# Fitting a minibinder to an actinomycete O-methyltransferase

The surface this binder covers is a largely hydrophobic stretch of helix, flanked by loops that carry glycines and charged side chains. It belongs to an O-methyltransferase domain-containing protein from Actinomycetes, and the 63-residue minibinder lays two helices against it.

Target sequence: MTTQAPRPHLPIGELLWAPVVHGVQLVPGGGDGTLIAAILCANPGTRGILFDTAEGLAQAPARLDEAGVADRCALSTGDFFRGVATGADYYLLKSVVHDWDDERAGVVLSHIRAAIPDRGRLLIIEPVLAEITTADGSPGLYLSDLNMLVNVGGRERTLEEFRHLCADSGFTLTRTVPLPPSTGFSIIEARPS

Starting binder: SKREMKRLERKEKRVKQLQRFIRRDYRRTPKSDRELRAEYRSLLKFAKFVLKLIRKRMREVAQ

Structure prediction before any mutation:
Amino acid sequence: MTTQAPRPHLPIGELLWAPVVHGVQLVPGGGDGTLIAAILCANPGTRGILFDTAEGLAQAPARLDEAGVADRCALSTGDFFRGVATGADYYLLKSVVHDWDDERAGVVLSHIRAAIPDRGRLLIIEPVLAEITTADGSPGLYLSDLNMLVNVGGRERTLEEFRHLCADSGFTLTRTVPLPPSTGFSIIEARPS
Amino acid sequence: SKREMKRLERKEKRVKQLQRFIRRDYRRTPKSDRELRAEYRSLLKFAKFVLKLIRKRMREVAQ
Repeated sequence: MTTQAPRPHLPIGELLWAPVVHGVQLVPGGGDGTLIAAILCANPGTRGILFDTAEGLAQAPARLDEAGVADRCALSTGDFFRGVATGADYYLLKSVVHDWDDERAGVVLSHIRAAIPDRGRLLIIEPVLAEITTADGSPGLYLSDLNMLVNVGGRERTLEEFRHLCADSGFTLTRTVPLPPSTGFSIIEARPS
Repeated sequence: SKREMKRLERKEKRVKQLQRFIRRDYRRTPKSDRELRAEYRSLLKFAKFVLKLIRKRMREVAQ
């Protein structure tokens, strides 16, 4: 039997520091707005751009209204393989990069590289592959590892693979912030090279 | 691309390593624990399926 891993709760808005979120936040592929709303709630005075397909944004107005942040967040419909908006200081990709091989992920990162100011930051929020150990295997841990390997068209990546992908796209990885260990997610910060 | 093929080769190695560990743990599980042994057998079937997907993708990338 195969199952997908549960979607983790990510307290990312509470973990971002005030200097990082003073500018305009652009969230390509941000879906229903849950991430950008948390960021805007935690950081009064910041503004956001939520960028996705029309279908991806369908629930975002209601979510942003419920959070009380709709007046600080622009919605932008588009295709991040064709471009991303300019004018943002921080670019946040959550659960986007792992869907794509290096070539397609590189296209997205190249568009961000072209748009991001020299002092801007790229935040990649993804699961990071852990090394497989010989110690305390169990059916649940083995299943979790296999589930991460089944997506052969997308790319769950090690930290070194993220570093190489960033370097190839004109970014230098500067900081990694692990999120609660049960999730396997980290915030990977990079700056324009 | 060469990097994509290397990544797929790494995934293939990891599945093979997992298969080895699952088979080891299966052999260590008492026959009286039928449910745990059945779980390991199911994991080996799933690992075989994952390996097939990786090898299919490798052929596509090599094309």

Every structure and binding outcome here comes from computer prediction, not from measurement. Each design edits the running best, initially the starting binder, and is compared with it. Edited positions always belong to the binder.

## 1. R3->I + E39->F

R3, in the binder's first helix, forms a salt bridge with target D102, while E39, in the second, rests against target P139. Would ordering R3->I + E39->F give a better predicted binder?

No, an equivalent one, so the starting binder stays. I3 makes no lasting contact, and F39 still lies against P139. The salt bridge may be worth little, though the paired edits could also offset each other.

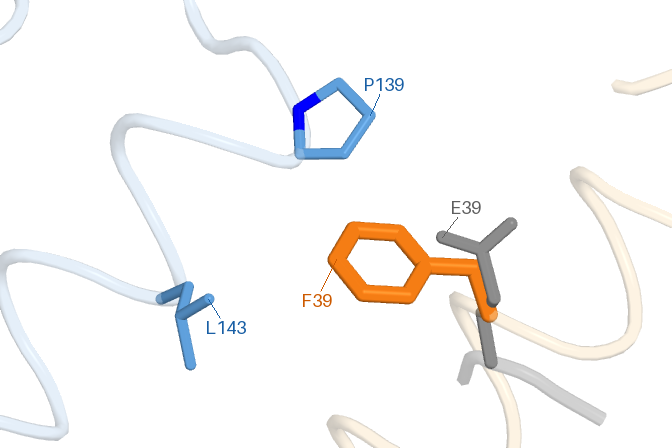
E39->F beside target P139 and L143, with the old side chain gray, the new one orange and target residues blue. Each close-up shows one of several predicted models, with close polar atoms joined by dashes; a bond that most other predictions lack is treated as absent in the text.

## 2. R3->K

This edit changes only R3, the partner of target D102. What is its predicted effect on binding?

Neutral, and the edit is set aside. Lysine keeps both the positive charge and the salt bridge, so the two side chains seem interchangeable here.

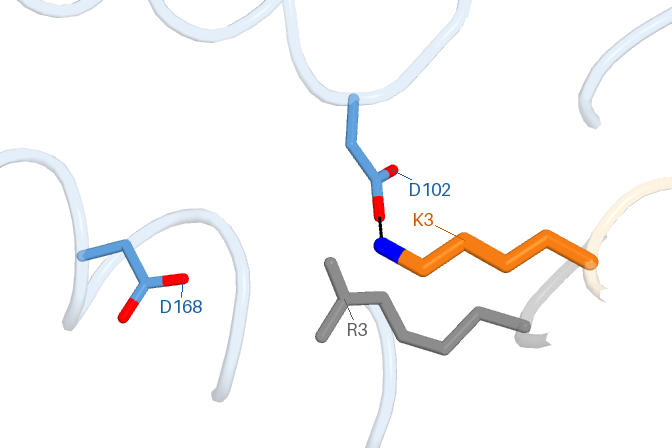
R3->K with target D102 and D168.

## 3. D25->T

D25, in the first helix, touches target Y142 and hydrogen bonds to it. Does the D25->T variant hold the modelled target more tightly?

Seemingly not; its grip stays similar, and D25 remains. Threonine preserves both interactions, while binder R14 picks up target L129. A small polar group apparently serves without needing a charge.

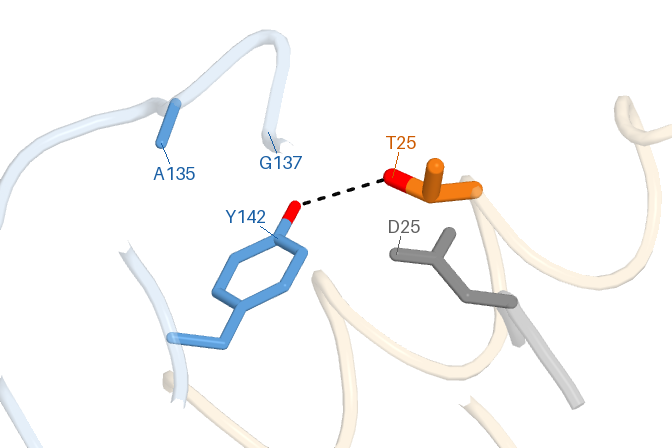
D25->T with target A135, G137 and Y142.

## 4. S42->D

S42 sits in the second helix without a persistent target contact. Is any binding penalty predicted from S42->D?

None, and no bonus either, so S42 stays. Aspartate also finds no regular partner, which probably explains why the added charge matters so little.

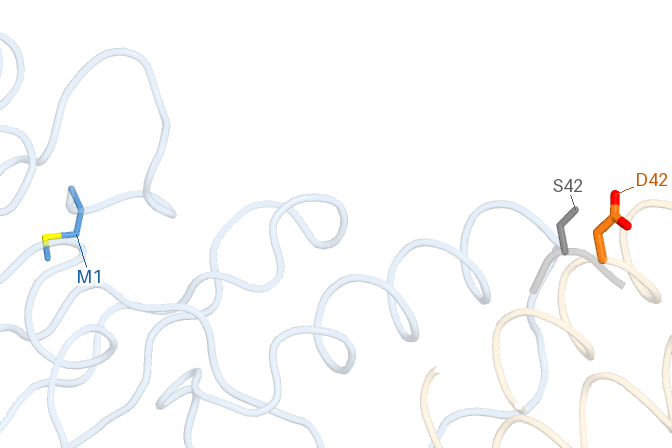
S42->D with target M1.

## 5. R3->W + F21->N

In the first helix, R3 pairs with target D102, and F21 lies against target I132, T134 and Y142. Is the R3->W + F21->N variant predicted to bind more strongly?

Yes, it appears to, and it becomes the running best. W3 gives up the salt bridge and settles against target D101. N21 retains only Y142, to which binder R24 now hydrogen bonds. Tryptophan's broad ring may suit the loop, or the smaller asparagine may give R24 room, but neither edit can be credited individually.

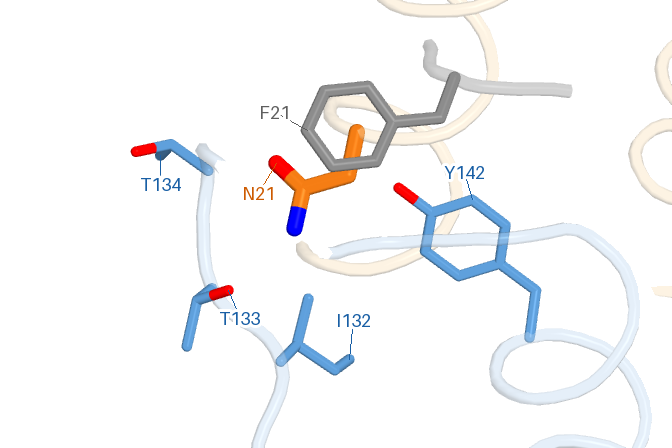
F21->N with target I132, T133, T134 and Y142.

## 6. L18->Y + R24->H

L18, midway along the first helix, nestles among target I132, Y142, D145 and L146. R24 touches target T134 and hydrogen bonds to its backbone and to Y142. Would ordering L18->Y + R24->H improve on the running best in prediction?

No, it gives a worse binder, and both edits are dropped. The complex cannot be placed reliably, so the new contacts are unknown. Tyrosine may crowd leucine's space, or histidine may fall short of arginine's partners.

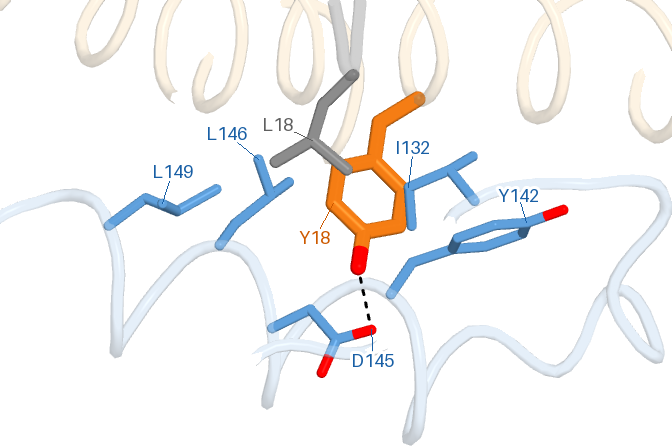
L18->Y with target I132, Y142, D145, L146 and L149.

## 7. R14->L

R14, in the first helix, lies against target I132 and L149 and hydrogen bonds to the backbone of A130. What is the computed effect of R14->L?

Neutral, so R14 stays. Leucine loses the hydrogen bond but touches target L129 as well as I132 and L149. The extra hydrophobic contact may roughly repay the polar one.

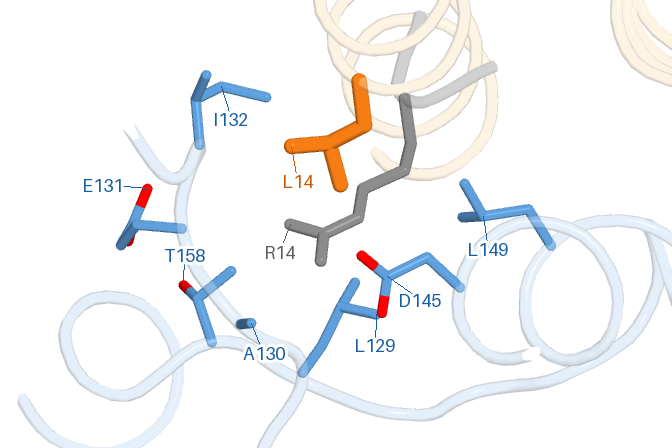
R14->L with target L129, A130, E131, I132, D145, L149 and T158.

## 8. R7->N

R7, early in the first helix, hydrogen bonds to the backbone of target G153 and G154 and lies against target R155, another positive residue. Does the modelled R7->N variant hold on more tightly?

Seemingly yes, and it becomes the running best. N7 keeps the bond to G154, and binder R10 gains one to the backbone of target E156. A short, neutral amide can engage the glycine loop without repelling R155, which is the likely benefit.

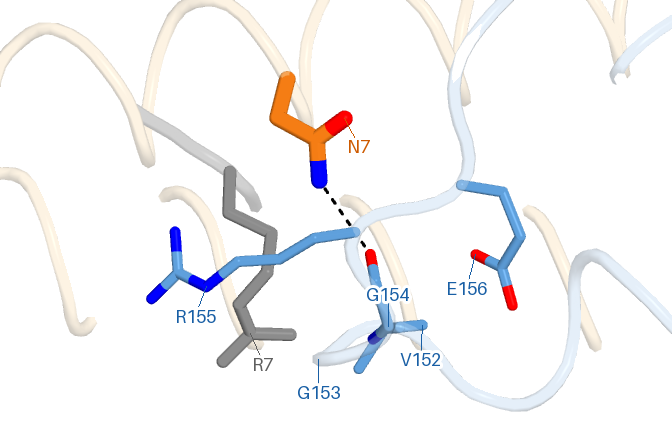
R7->N with target V152, G153, G154, R155 and E156.

## 9. R14->W

R14 now touches target L129 and L149 and still bonds to the A130 backbone. Does R14->W carry a predicted binding penalty?

No, nor a bonus, so the running best is unchanged. Tryptophan spreads over target L129, A130, E131, I132 and L149, and binder E4 gains a salt bridge with target R155. However, the A130 bond goes, as do those from binder R10 and K11 to the backbone of target E156 and G154. Gains and losses may cancel.

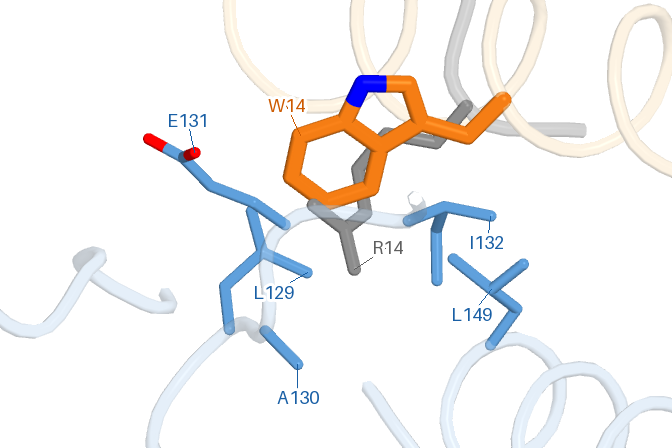
R14->W with target L129, A130, E131, I132 and L149.

## 10. L43->Y

L43, in the second helix, sits against target P139, Y142 and L143. Is the L43->Y variant predicted to bind more strongly?

No, it appears to bind more weakly, and L43 stays. Tyrosine touches the same residues, while binder K11 loses a backbone hydrogen bond to target V152. The contacts leave the result largely unexplained, though a larger, more polar ring may fit this hydrophobic spot poorly.

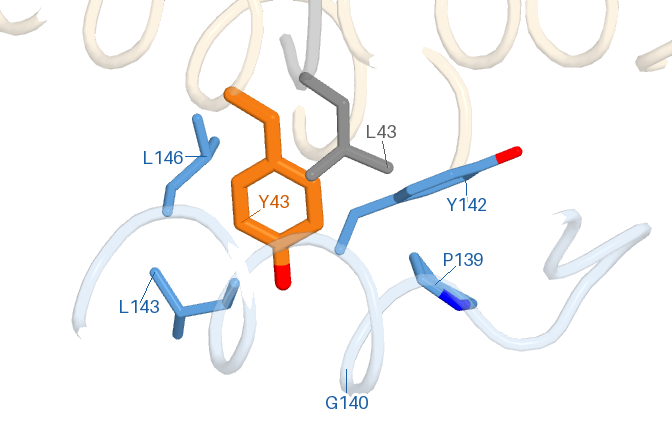
L43->Y with target P139, G140, Y142, L143 and L146.

## 11. K11->Y

K11, in the first helix, touches target L149, forms a salt bridge with E156, and hydrogen bonds to the backbone of N151, V152 and G154. Would ordering K11->Y give a better predicted binder?

Yes, a better binder, which becomes the running best. Y11 lies against target L129, L149 and V152 and hydrogen bonds to the side chain and backbone of E156. Tyrosine probably suits this boundary because its ring covers hydrophobic surface while it retains a polar partner.

Elsewhere, binder W3 reaches target R157 and binder E4 pairs with target R155. Binder R10 loses its E156 bond, and R14 lets go of L129 and A130.

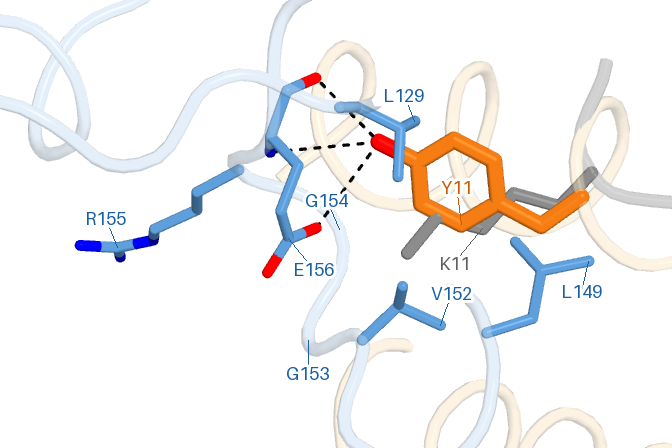
K11->Y with target L129, L149, V152, G153, G154, R155 and E156.

## 12. R14->W

With Y11 one helical turn away, R14 touches target I132 and L149 and bonds to the I132 backbone. What is the predicted effect of R14->W in this setting?

Positive, and this becomes the running best. W14 covers target L129, E131, I132 and L149, and Y11 now rests against target E156, although binder N21 and F46 lose contact with target T134 and V150 respectively.

The same edit was neutral in design 9, and only position 11 differs. The two rings may form a continuous surface over L129 and L149, and the lysine and arginine bonds that tryptophan disrupted earlier are already gone.

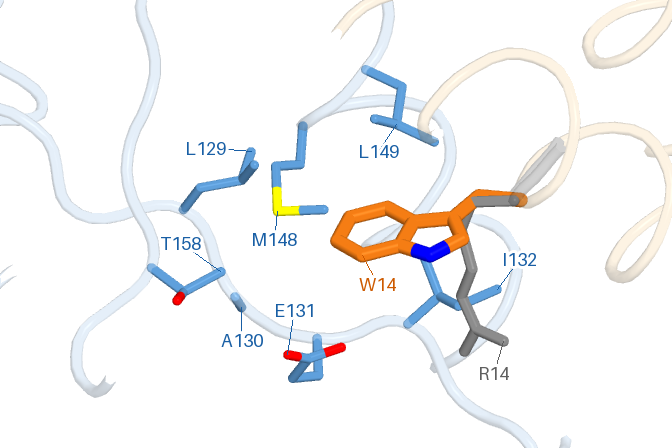
R14->W with target L129, A130, E131, I132, M148, L149 and T158.

## 13. N21->L

N21 touches only target Y142. Does the modelled N21->L variant grip the target more tightly?

Seemingly not; its grip stays similar, so N21 remains. Leucine adds target T133 and T134, and binder R24 bonds to the backbone of target A135, but binder L18 loses Y142. Contact seems to be redistributed with little net benefit.

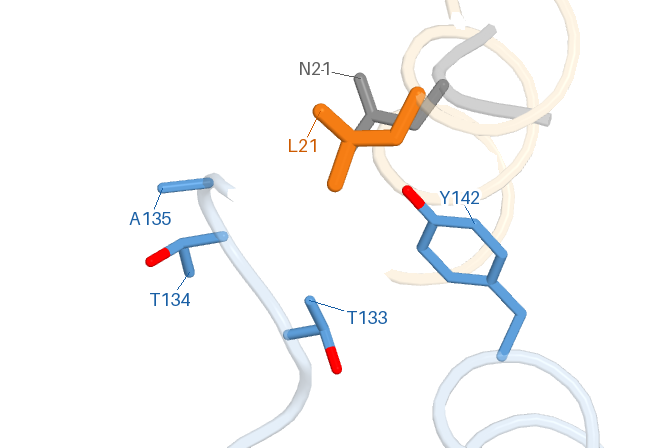
N21->L with target T133, T134, A135 and Y142.

## 14. I54->L

I54, late in the second helix, rests on target V152. Is any binding penalty expected from I54->L?

None, and no bonus either, so I54 stays. Leucine only grazes target L149 and V152, while binder R57 shifts from target G153 to backbone bonds with V150 and V152. This end of the interface appears able to absorb a small change in shape.

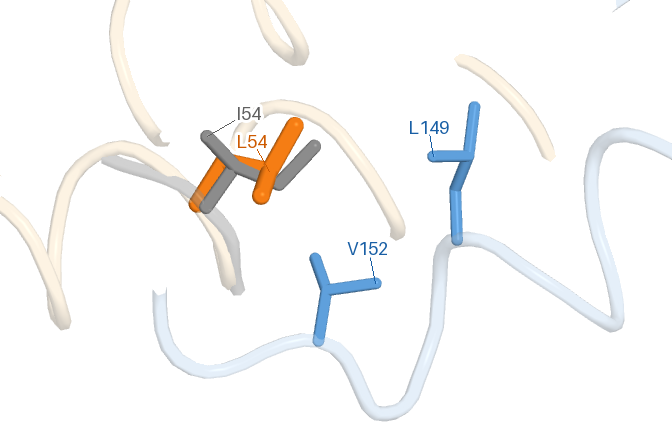
I54->L with target L149 and V152.

## 15. W3->M + L18->Y

W3 now lies against target W100, D101, R155 and R157, and L18 still sits among target I132, Y142, D145 and L146. Is the W3->M + L18->Y variant predicted to bind more strongly?

No, it appears to bind far more weakly, and both edits are discarded. M3 loses W100. Y18 loses L146 but hydrogen bonds to D145 and the backbone of target T133. Binder V15 and F46 gain contacts, while binder L8, V50 and I54 lose target G153, V150 and V152 respectively.

Those scattered changes suggest that tyrosine's bulk shifts the helices. Both designs containing Y18 fare worse, but each carries another edit, so its blame remains unproven.

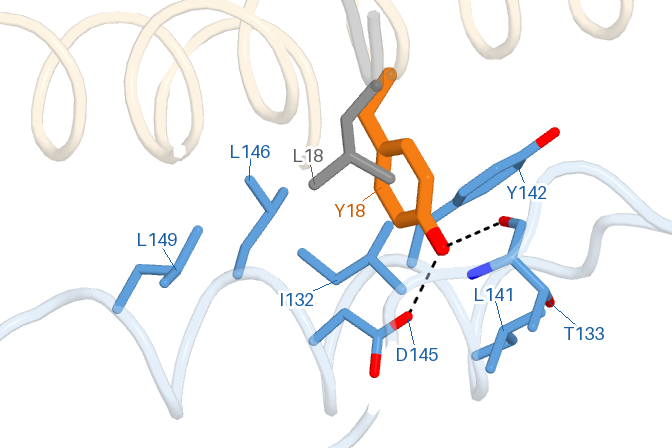
L18->Y with target I132, T133, L141, Y142, D145, L146 and L149.

## 16. E4->K

E4, near the start of the first helix, touches target G154 and R155 and forms a salt bridge with the latter. Would ordering E4->K give a better predicted binder?

No, a worse one, so E4 stays. Lysine touches the same residues but places a positive charge beside R155, and repulsion is the likely cost. Binder R57 also loses target G153, while binder R24 gains a bond to target Y142.

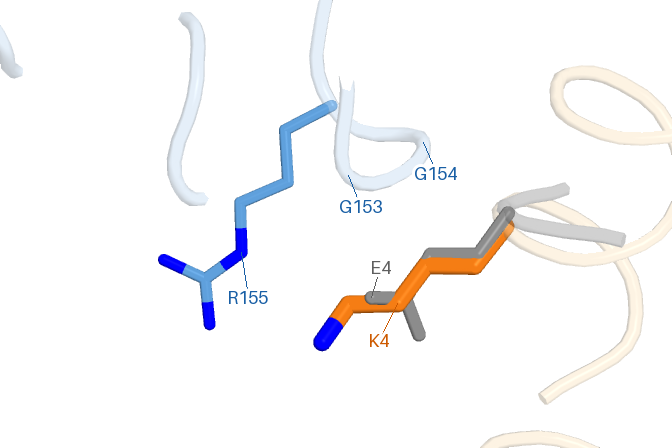
E4->K with target G153, G154 and R155.

## 17. E4->I

E4 is again the edited residue, with its contact to target G154 and salt bridge to R155. What is the predicted effect of E4->I?

Neutral, and the edit is not kept. Isoleucine touches both residues without a salt bridge. As with lysine, binder R24 gains its Y142 bond and R57 loses its G153 bond. The comparison suggests that lysine suffers from its charge, while the salt bridge itself is dispensable.

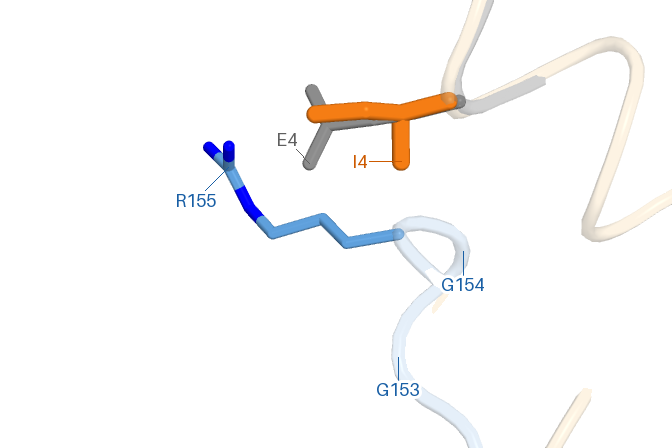
E4->I with target G153, G154 and R155.

## What this target wants

The overall best is design 12, which carries R3->W + R7->N + K11->Y + W14 in place of R14, together with F21->N. It is predicted to bind far better than the starting binder, with a confidently modelled interface.

Best binder: SKWEMKNLERYEKWVKQLQRNIRRDYRRTPKSDRELRAEYRSLLKFAKFVLKLIRKRMREVAQ

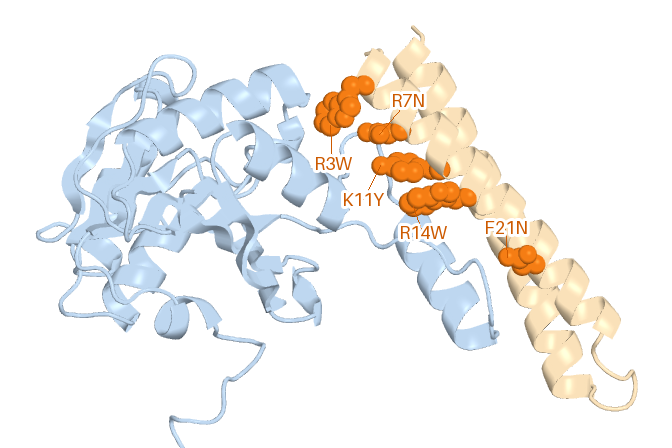
The whole complex, with the target pale blue, the binder pale orange and the side chains that differ from the start shown as orange spheres.

The predictions favor a hydrophobic core against target P139, Y142, L143, L146, L149 and V150, supplied by binder L18, L43, F46 and V50 with support from I22, L36, Y40 and A47. Leucine is the safer choice at 18 and 43. Tyrosine is unfavorable at 43 and suspect at 18.

Aromatic side chains are favored around target L129 and L149: tyrosine at binder position 11, where it also bonds to target E156, and tryptophan at 14, which helps only once Y11 is present. Binder W3 covers target W100, D101, R155 and R157, though its benefit is never separated from that of N21.

Near target R155 and the glycine loop, the predictions favor a short, neutral hydrogen bonder at binder position 7 and accept glutamate or isoleucine at 4. Positive charge is best avoided at both. Binder positions 21, 25, 42 and 54 tolerate the single edits tried there, but offer no predicted gain from them.